# Fitting a nanobody to a bacterial transcriptional regulator

The starting design is a nanobody that sits across a helix and a neighbouring strand of its target, a transcriptional regulator from Chromatiaceae. Every structure and binding outcome here is a prediction from modelling, not a measurement.

The target sequence, possibly one domain of the protein: MNRTAVIRVERGRDAALSDLRARFLMAWKTGNYQGEVFVFESPKALFQVLTPERWELIECLHGVGALDAAALAAALRREGQYVDADCQALLEAGLIERDGVGRWCVPFAEIRADFALRGAA

The starting nanobody, numbered sequentially rather than by an antibody scheme: QVQLVESGGGSAQPGGSLRLSCAVSGSNLILLGGGWFRQAPGKQRELVARITIRSGETNYADSVKGRFTISRDNGWNTVYLQSNSLKPEDSAVYYCNVAAATGNPIRLAEYWGQGTQVTVSS

This is the structural model for those sequences.
Amino acid sequence: MNRTAVIRVERGRDAALSDLRARFLMAWKTGNYQGEVFVFESPKALFQVLTPERWELIECLHGVGALDAAALAAALRREGQYVDADCQALLEAGLIERDGVGRWCVPFAEIRADFALRGAA
Amino acid sequence: QVQLVESGGGSAQPGGSLRLSCAVSGSNLILLGGGWFRQAPGKQRELVARITIRSGETNYADSVKGRFTISRDNGWNTVYLQSNSLKPEDSAVYYCNVAAATGNPIRLAEYWGQGTQVTVSS
């Protein structure tokens, strides 16, 4: 019901894992589910996966609900082969899923993107 | 993809013991936490025990304290529940639940096993 996703950008695997452990420990101590966290190594890596077209696809599924491939392509007014490729990429990243009858769906009630550009000074 | 394989369920007499195991596998997997939940017919799923993998901190439901012990084996990404002094009230489907970081990009998510039946004779 209340699955959530947080998209983060964190340079360096050790820093990313340290942050993920801290989030898990906080949820464990409070007894609350924390949702899923997706950590990309850079803004470039993030935008290579989450292109504008793929974000529009996510918005469509999130707003309309689960759709089969033909219905999704029609809703987006895009050619099926490109929509299928985007769905496979998003499935591999874990941002969309297949429901129990094989339709594409966004399993998260909320997706938050939370990252910053920080200067070295 | 993350796979959970649960084992060790079955039948026991009152006062008996069972050892549940949950083996976790996946590409580039780092297990952060593990736990066991259970669900009896007509009841909500409830926490039995949790453990943090790195530090070994544990939390137990009051109903199992002193009888059940959760542990882990870092070498095999396996979480165990040693269930001693079993009572008929412990009869339920037991589900492994883990928090794991895997993949690239790194995805932290919770994963659930299919469940294993534990039945304690009345």

The binder's CDR3 loop runs along the target strand, with Ile106 and Leu108 making backbone hydrogen bonds to target Val39 and Val37. On the helix, binder Leu32 in CDR1 meets target Arg21 and Phe24, while CDR2 gathers around target Trp28. Each trial mutates the best design so far, called the template, and is compared with it. Mutations carry forward only when predicted binding improves.

## Along the target strand

Trial 1 changes binder Arg50 to Asp, Arg107 to Asn and Ala109 to Met. Arg50 lies against target Trp28, Arg107 touches target Phe38 and forms salt bridges with Glu36 and Glu97, and Ala109 rests on that same Glu36. Together the mutations are predicted to impair binding severely. The model finds no reliable placement for the binder, so there are no new contacts to interpret, and no single mutation can be blamed.

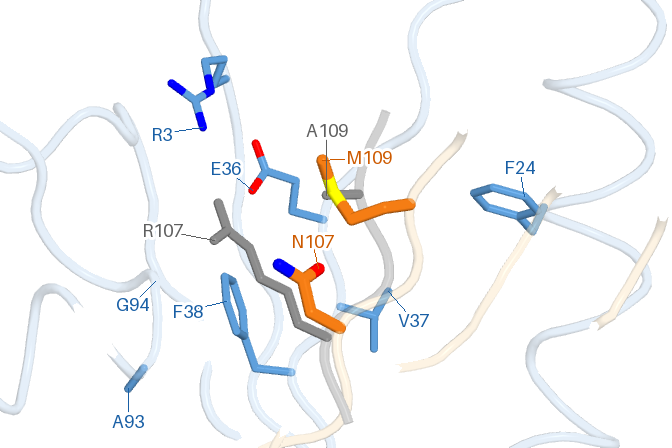
Arg107 to Asn and Ala109 to Met, with old side chains in gray, new ones in orange, and target residues including Glu36 and Phe38 in blue. Only one of the repeated predictions is pictured each time, with dashes for its possible hydrogen bonds; the text follows the consensus of the predictions, so the two can differ.

Trial 2 changes binder Leu108 to Pro. The leucine touches target Leu20 and bonds through its backbone to Val37. Predicted binding is impaired. Proline contacts target Leu20, Phe24 and Val37, but the hydrogen bond disappears. Proline has no backbone NH to donate, which probably weakens the pairing with the strand.

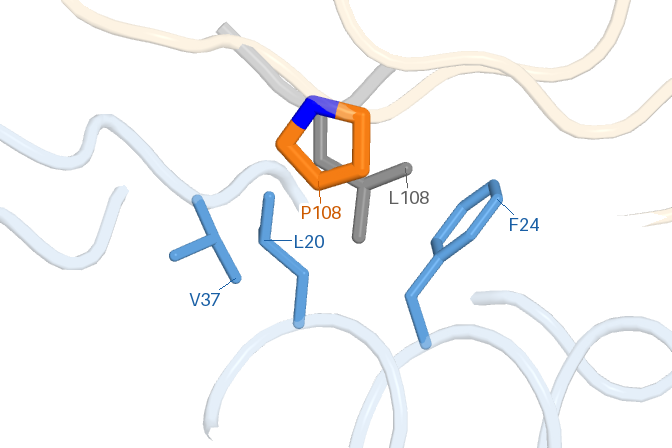
Leu108 to Pro, with target Leu20, Phe24 and Val37.

In trial 3, binder Ala109 to Lys replaces the methyl group resting on target Glu36. Binding is predicted to stay about the same, and alanine is kept. Despite the nearby acid, lysine finds no lasting partner, and binder Arg107 loses its salt bridge to target Glu97. Placing opposite charges near each other does not guarantee that they pair.

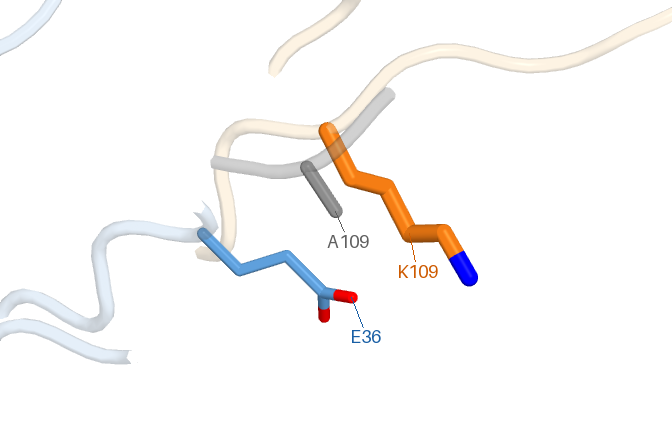
Ala109 to Lys, with target Glu36.

## Against the aromatic face of the helix

Trial 4 changes binder Gly33 to Glu, at a position that only grazes target Phe24. The mutation is predicted to impair binding. Glutamate reaches target Leu25 and binder Asn97 gains a hydrogen bond to target Trp28, but binder Leu32 and Thr52 come off Phe24, and Ile30 leaves target Leu17. A larger, charged side chain may sit poorly against this hydrophobic surface.

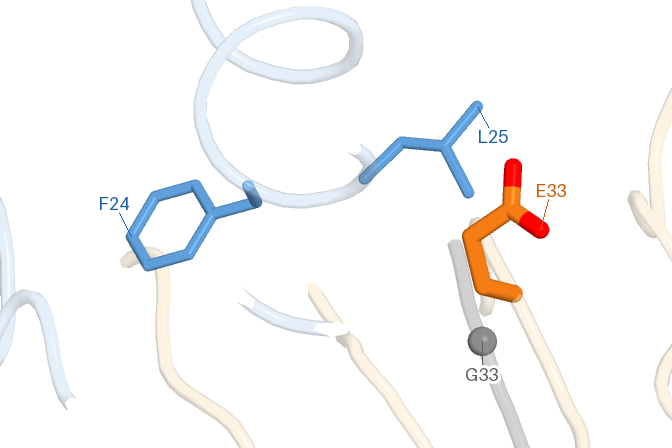
Gly33 to Glu, with target Phe24 and Leu25.

Trial 5, binder Ala99 to Gly, removes a methyl group that touches target Phe24. Predicted binding is essentially unchanged, so the template stands. Glycine only skims target Phe24 and Trp28, and binder Thr52 also loses Phe24. These contacts seem to contribute little in this arrangement.

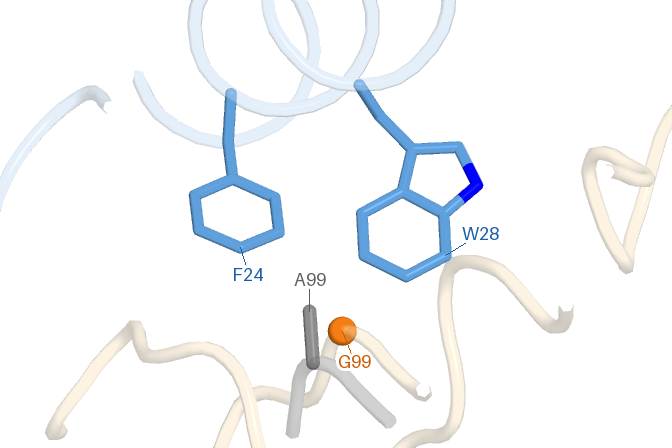
Ala99 to Gly, with target Phe24 and Trp28.

Trial 6 changes binder Leu32 to Asn, replacing the side chain that leans on target Arg21 and Phe24. This is predicted to improve binding, and Asn32 enters the template.

The asparagine itself merely brushes target Leu25, but contacts change around it. Binder Arg50 gains a hydrogen bond to the backbone of target Lys29, and binder Asn97 gains one to target Trp28. Binder Arg54 no longer sits near the like charge of target Arg21. The smaller, polar residue may let the binder settle better on the helix, even though its Ile30 and Thr52 give up some packing.

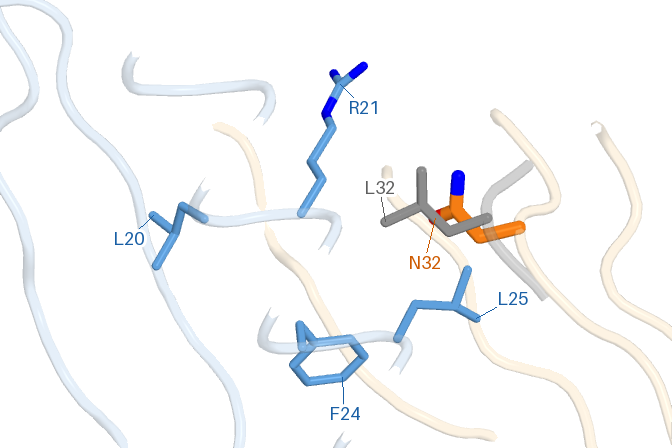
Leu32 to Asn, with target Arg21, Phe24 and Leu25.

## Where helix and strand meet

Trial 7 changes binder Leu108 to Val. In this template, leucine nestles among target Leu20, Arg21, Phe24 and Val37. The substitution is predicted to impair binding sharply. Valine keeps the backbone bond to Val37 but packs against Leu20 alone, so it is probably too short to fill the space between helix and strand.

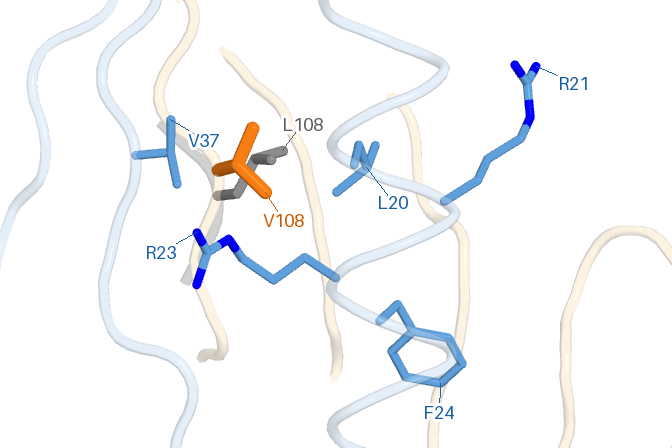
Leu108 to Val, with target Leu20, Arg21, Phe24 and Val37.

Trial 8 combines binder Asn32 to Lys, Asn97 to Lys and Ala109 to Glu. The old residues respectively brush target Leu25, hydrogen-bond to Trp28 and rest on Glu36. Predicted binding is greatly impaired.

The binder shifts, putting Lys32 on target Phe24. Lys97 touches target Trp28 without the hydrogen bond, Glu109 has no stable partner, and binder Arg107 loses its salt bridge to target Glu36. The missing bonds could matter, as could repulsion between Glu109 and Glu36, but the trial cannot separate these causes.

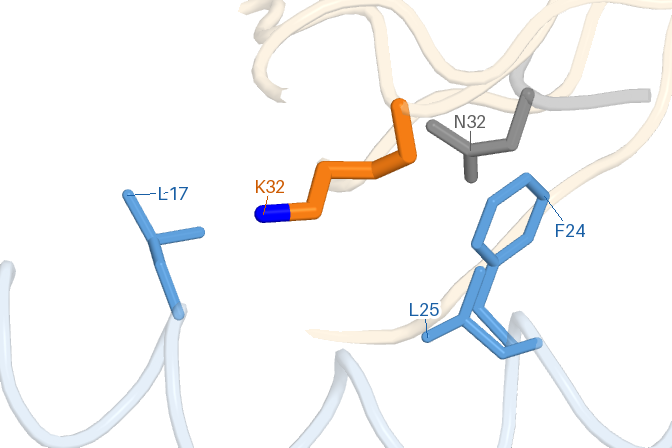
Asn32 to Lys, with target Leu17, Phe24 and Leu25.

Trial 9 changes binder Leu108 to Ile, again amid target Leu20, Arg21, Phe24 and Val37. The swap is predicted to improve binding and joins the template. Isoleucine preserves those contacts and the backbone bond. Nearby, binder Ala99 and Glu110 now reach target Phe24, and binder Ala101 meets target Arg21. Isoleucine branches near the backbone as valine does, yet has leucine's volume, so the benefit probably needs both shape and size.

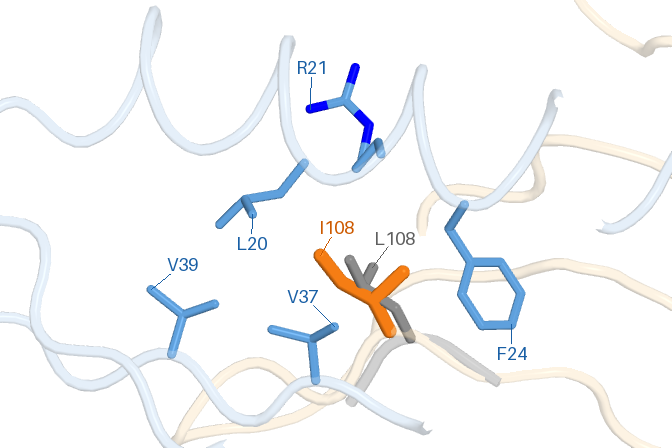
Leu108 to Ile, with target Leu20, Arg21, Phe24, Val37 and Val39.

## The charged rim and the surface around target Trp28

Trial 10 changes binder Arg50 to Asn, Ala101 to Glu and Arg107 to Val. Arg50 lies on target Trp28 and Lys29 and bonds to their backbones, while Ala101 touches target Arg21. Arg107 contacts target Phe38 and pairs with Glu36 and Glu97, but is also close to the target's positive Arg3. The combination is predicted to improve binding, and all three mutations carry forward.

Asn50 retains the Trp28 packing and the bond to Lys29. Glu101 adds a salt bridge with Arg21. Val107 stays on Phe38, shedding both its salt bridges and the like-charge encounter. Better charge matching is a plausible explanation, although none of these mutations is tested alone.

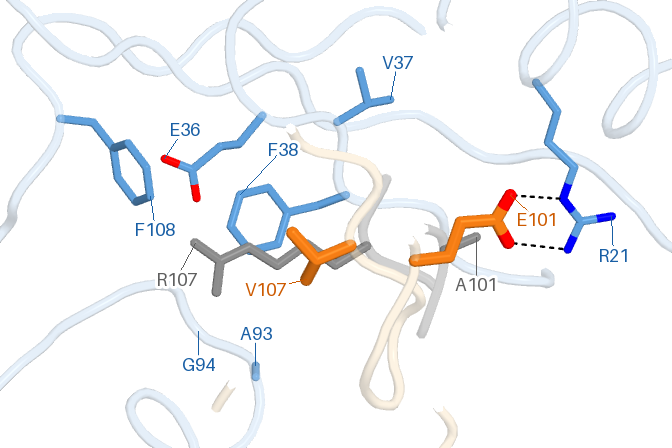
Arg107 to Val and Ala101 to Glu, with target residues including Arg21, Glu36 and Phe38.

Trial 11 changes binder Ala99 to Ile, where alanine now sits against target Trp28. The prediction is that this impairs binding heavily. Isoleucine touches both target Phe24 and Trp28, but binder Thr52 loses target Leu25 and Lys29. The added bulk may prop CDR2 away from the helix.

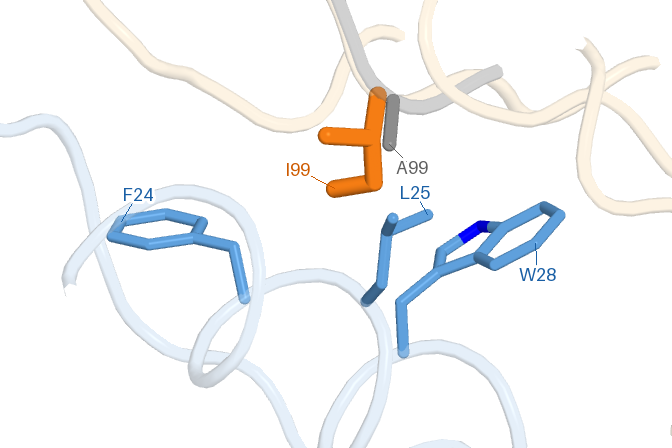
Ala99 to Ile, with target Phe24, Leu25 and Trp28.

Trial 12 changes binder Asn32 to Leu, Val107 to Arg and Glu110 to Gln. In the template, these respectively graze target Leu25, cover Phe38 and touch Trp28. The set is predicted to impair binding. Leu32 returns to target Arg21, Arg107 pairs with target Glu36 but again approaches Arg3, and Gln110 contacts target Trp28 and Tyr33. Undoing the change from trial 6 may contribute, as may the restored repulsion, but their shares are unknown.

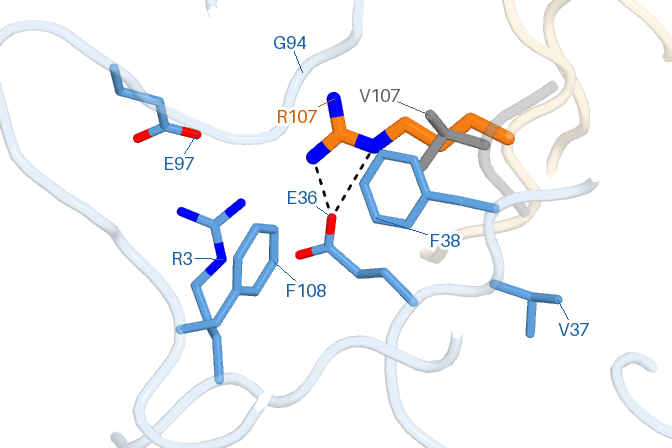
Val107 to Arg, with target residues including Arg3, Glu36, Phe38 and Glu97.

## CDR1 and the path of CDR3

Trial 13 changes binder Ile30 to Val, Asn32 to Phe and Pro105 to Gly. Ile30 has no persistent target contact, Asn32 skims target Leu25, and Pro105 sits against target Phe40 and Ala93. These mutations are predicted to impair binding substantially.

The binder moves on the target, with Val30 still unengaged. Phe32 spreads over target Arg21, Phe24 and Leu25, while Gly105 makes only faint contact with target Leu17 and Val39. Bulk at position 32 and the loss of proline's packing and stiffness are both possible causes.

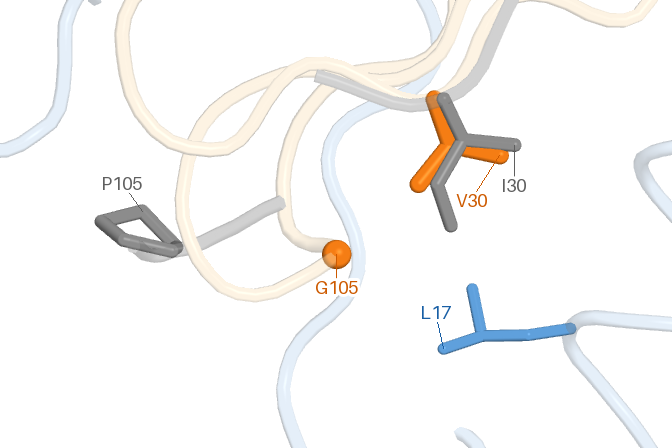
Pro105 to Gly and Ile30 to Val, with target Leu17 and the old binder laid onto the new pose.

Trial 14, binder Pro105 to Leu, replaces the ring that touches target Phe40 and Ala93. Predicted binding is strongly impaired. Leucine keeps both partners and even adds a backbone hydrogen bond to target Val39, so the contacts do not explain the result. Proline may help hold the loop in a shape suited to the strand.

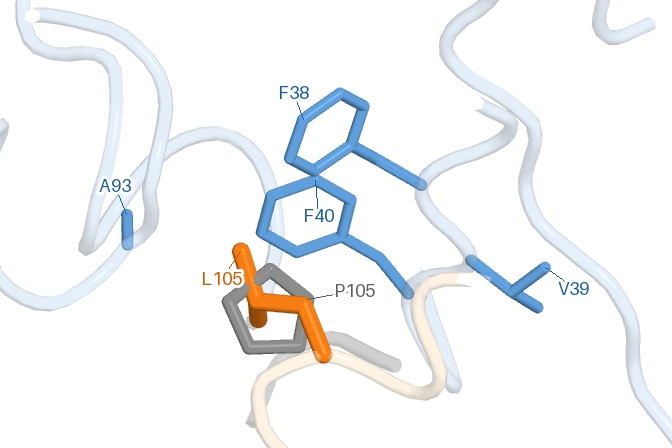
Pro105 to Leu, with target Phe38, Val39, Phe40 and Ala93.

Trial 15 applies binder Ala99 to Gly to the current template, where the methyl group rests on target Trp28. The mutation is predicted to impair binding, and alanine stays. Glycine scarcely reaches the tryptophan. The same mutation is neutral in trial 5, where alanine touches target Phe24 instead, suggesting that the methyl group matters more in the rearranged interface.

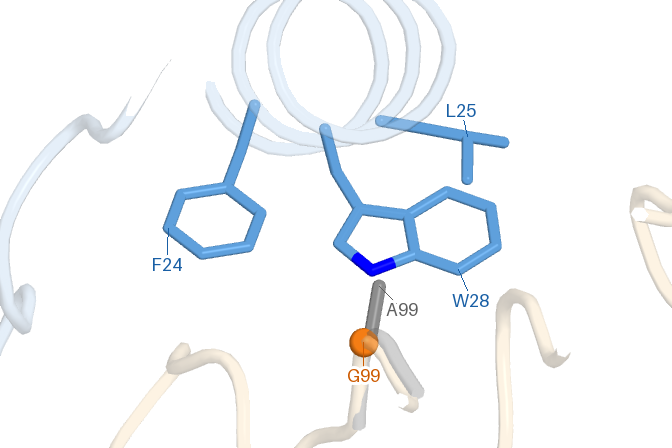
Ala99 to Gly, with target Phe24, Leu25 and Trp28.

## The whole interface

The best design comes from trial 10 and is predicted to bind far better than the start. It carries Leu32 to Asn, Arg50 to Asn, Ala101 to Glu, Arg107 to Val and Leu108 to Ile.

Its sequence: QVQLVESGGGSAQPGGSLRLSCAVSGSNLILNGGGWFRQAPGKQRELVANITIRSGETNYADSVKGRFTISRDNGWNTVYLQSNSLKPEDSAVYYCNVAAETGNPIVIAEYWGQGTQVTVSS

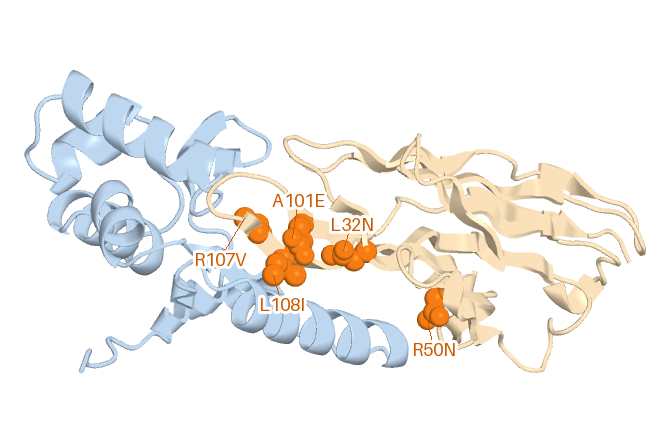
The final complex, with the target in pale blue, the binder in pale orange and side chains that differ from the start as orange spheres.

Along the target strand, the predictions favor a CDR3 whose positions 106 and 108 pair through the backbone with target Val39 and Val37. Position 108 does best with isoleucine, a hydrophobic side chain large enough to reach target Leu20, Phe24 and Val39. Proline is preferred at binder position 105, against target Phe40 and Ala93.

On the helix, they favor a modest polar residue at binder position 32 and alanine at 99, beside target Trp28. In the best model, binder Asn97 hydrogen-bonds to that tryptophan and binder Glu57 pairs with target Lys29. Binder Asn50, Glu101 and Val107 are favored as a group, supplying a hydrogen bond for target Lys29, a negative charge for Arg21 and a nonpolar surface for Phe38.

In the binder, the predictions argue against proline or valine at 108, leucine at 105, glutamate at 33, and either isoleucine or glycine at 99 in the final setting. They also counsel against adding bulk just to gain contacts, since a side chain can touch more of this target while the design as a whole fares worse.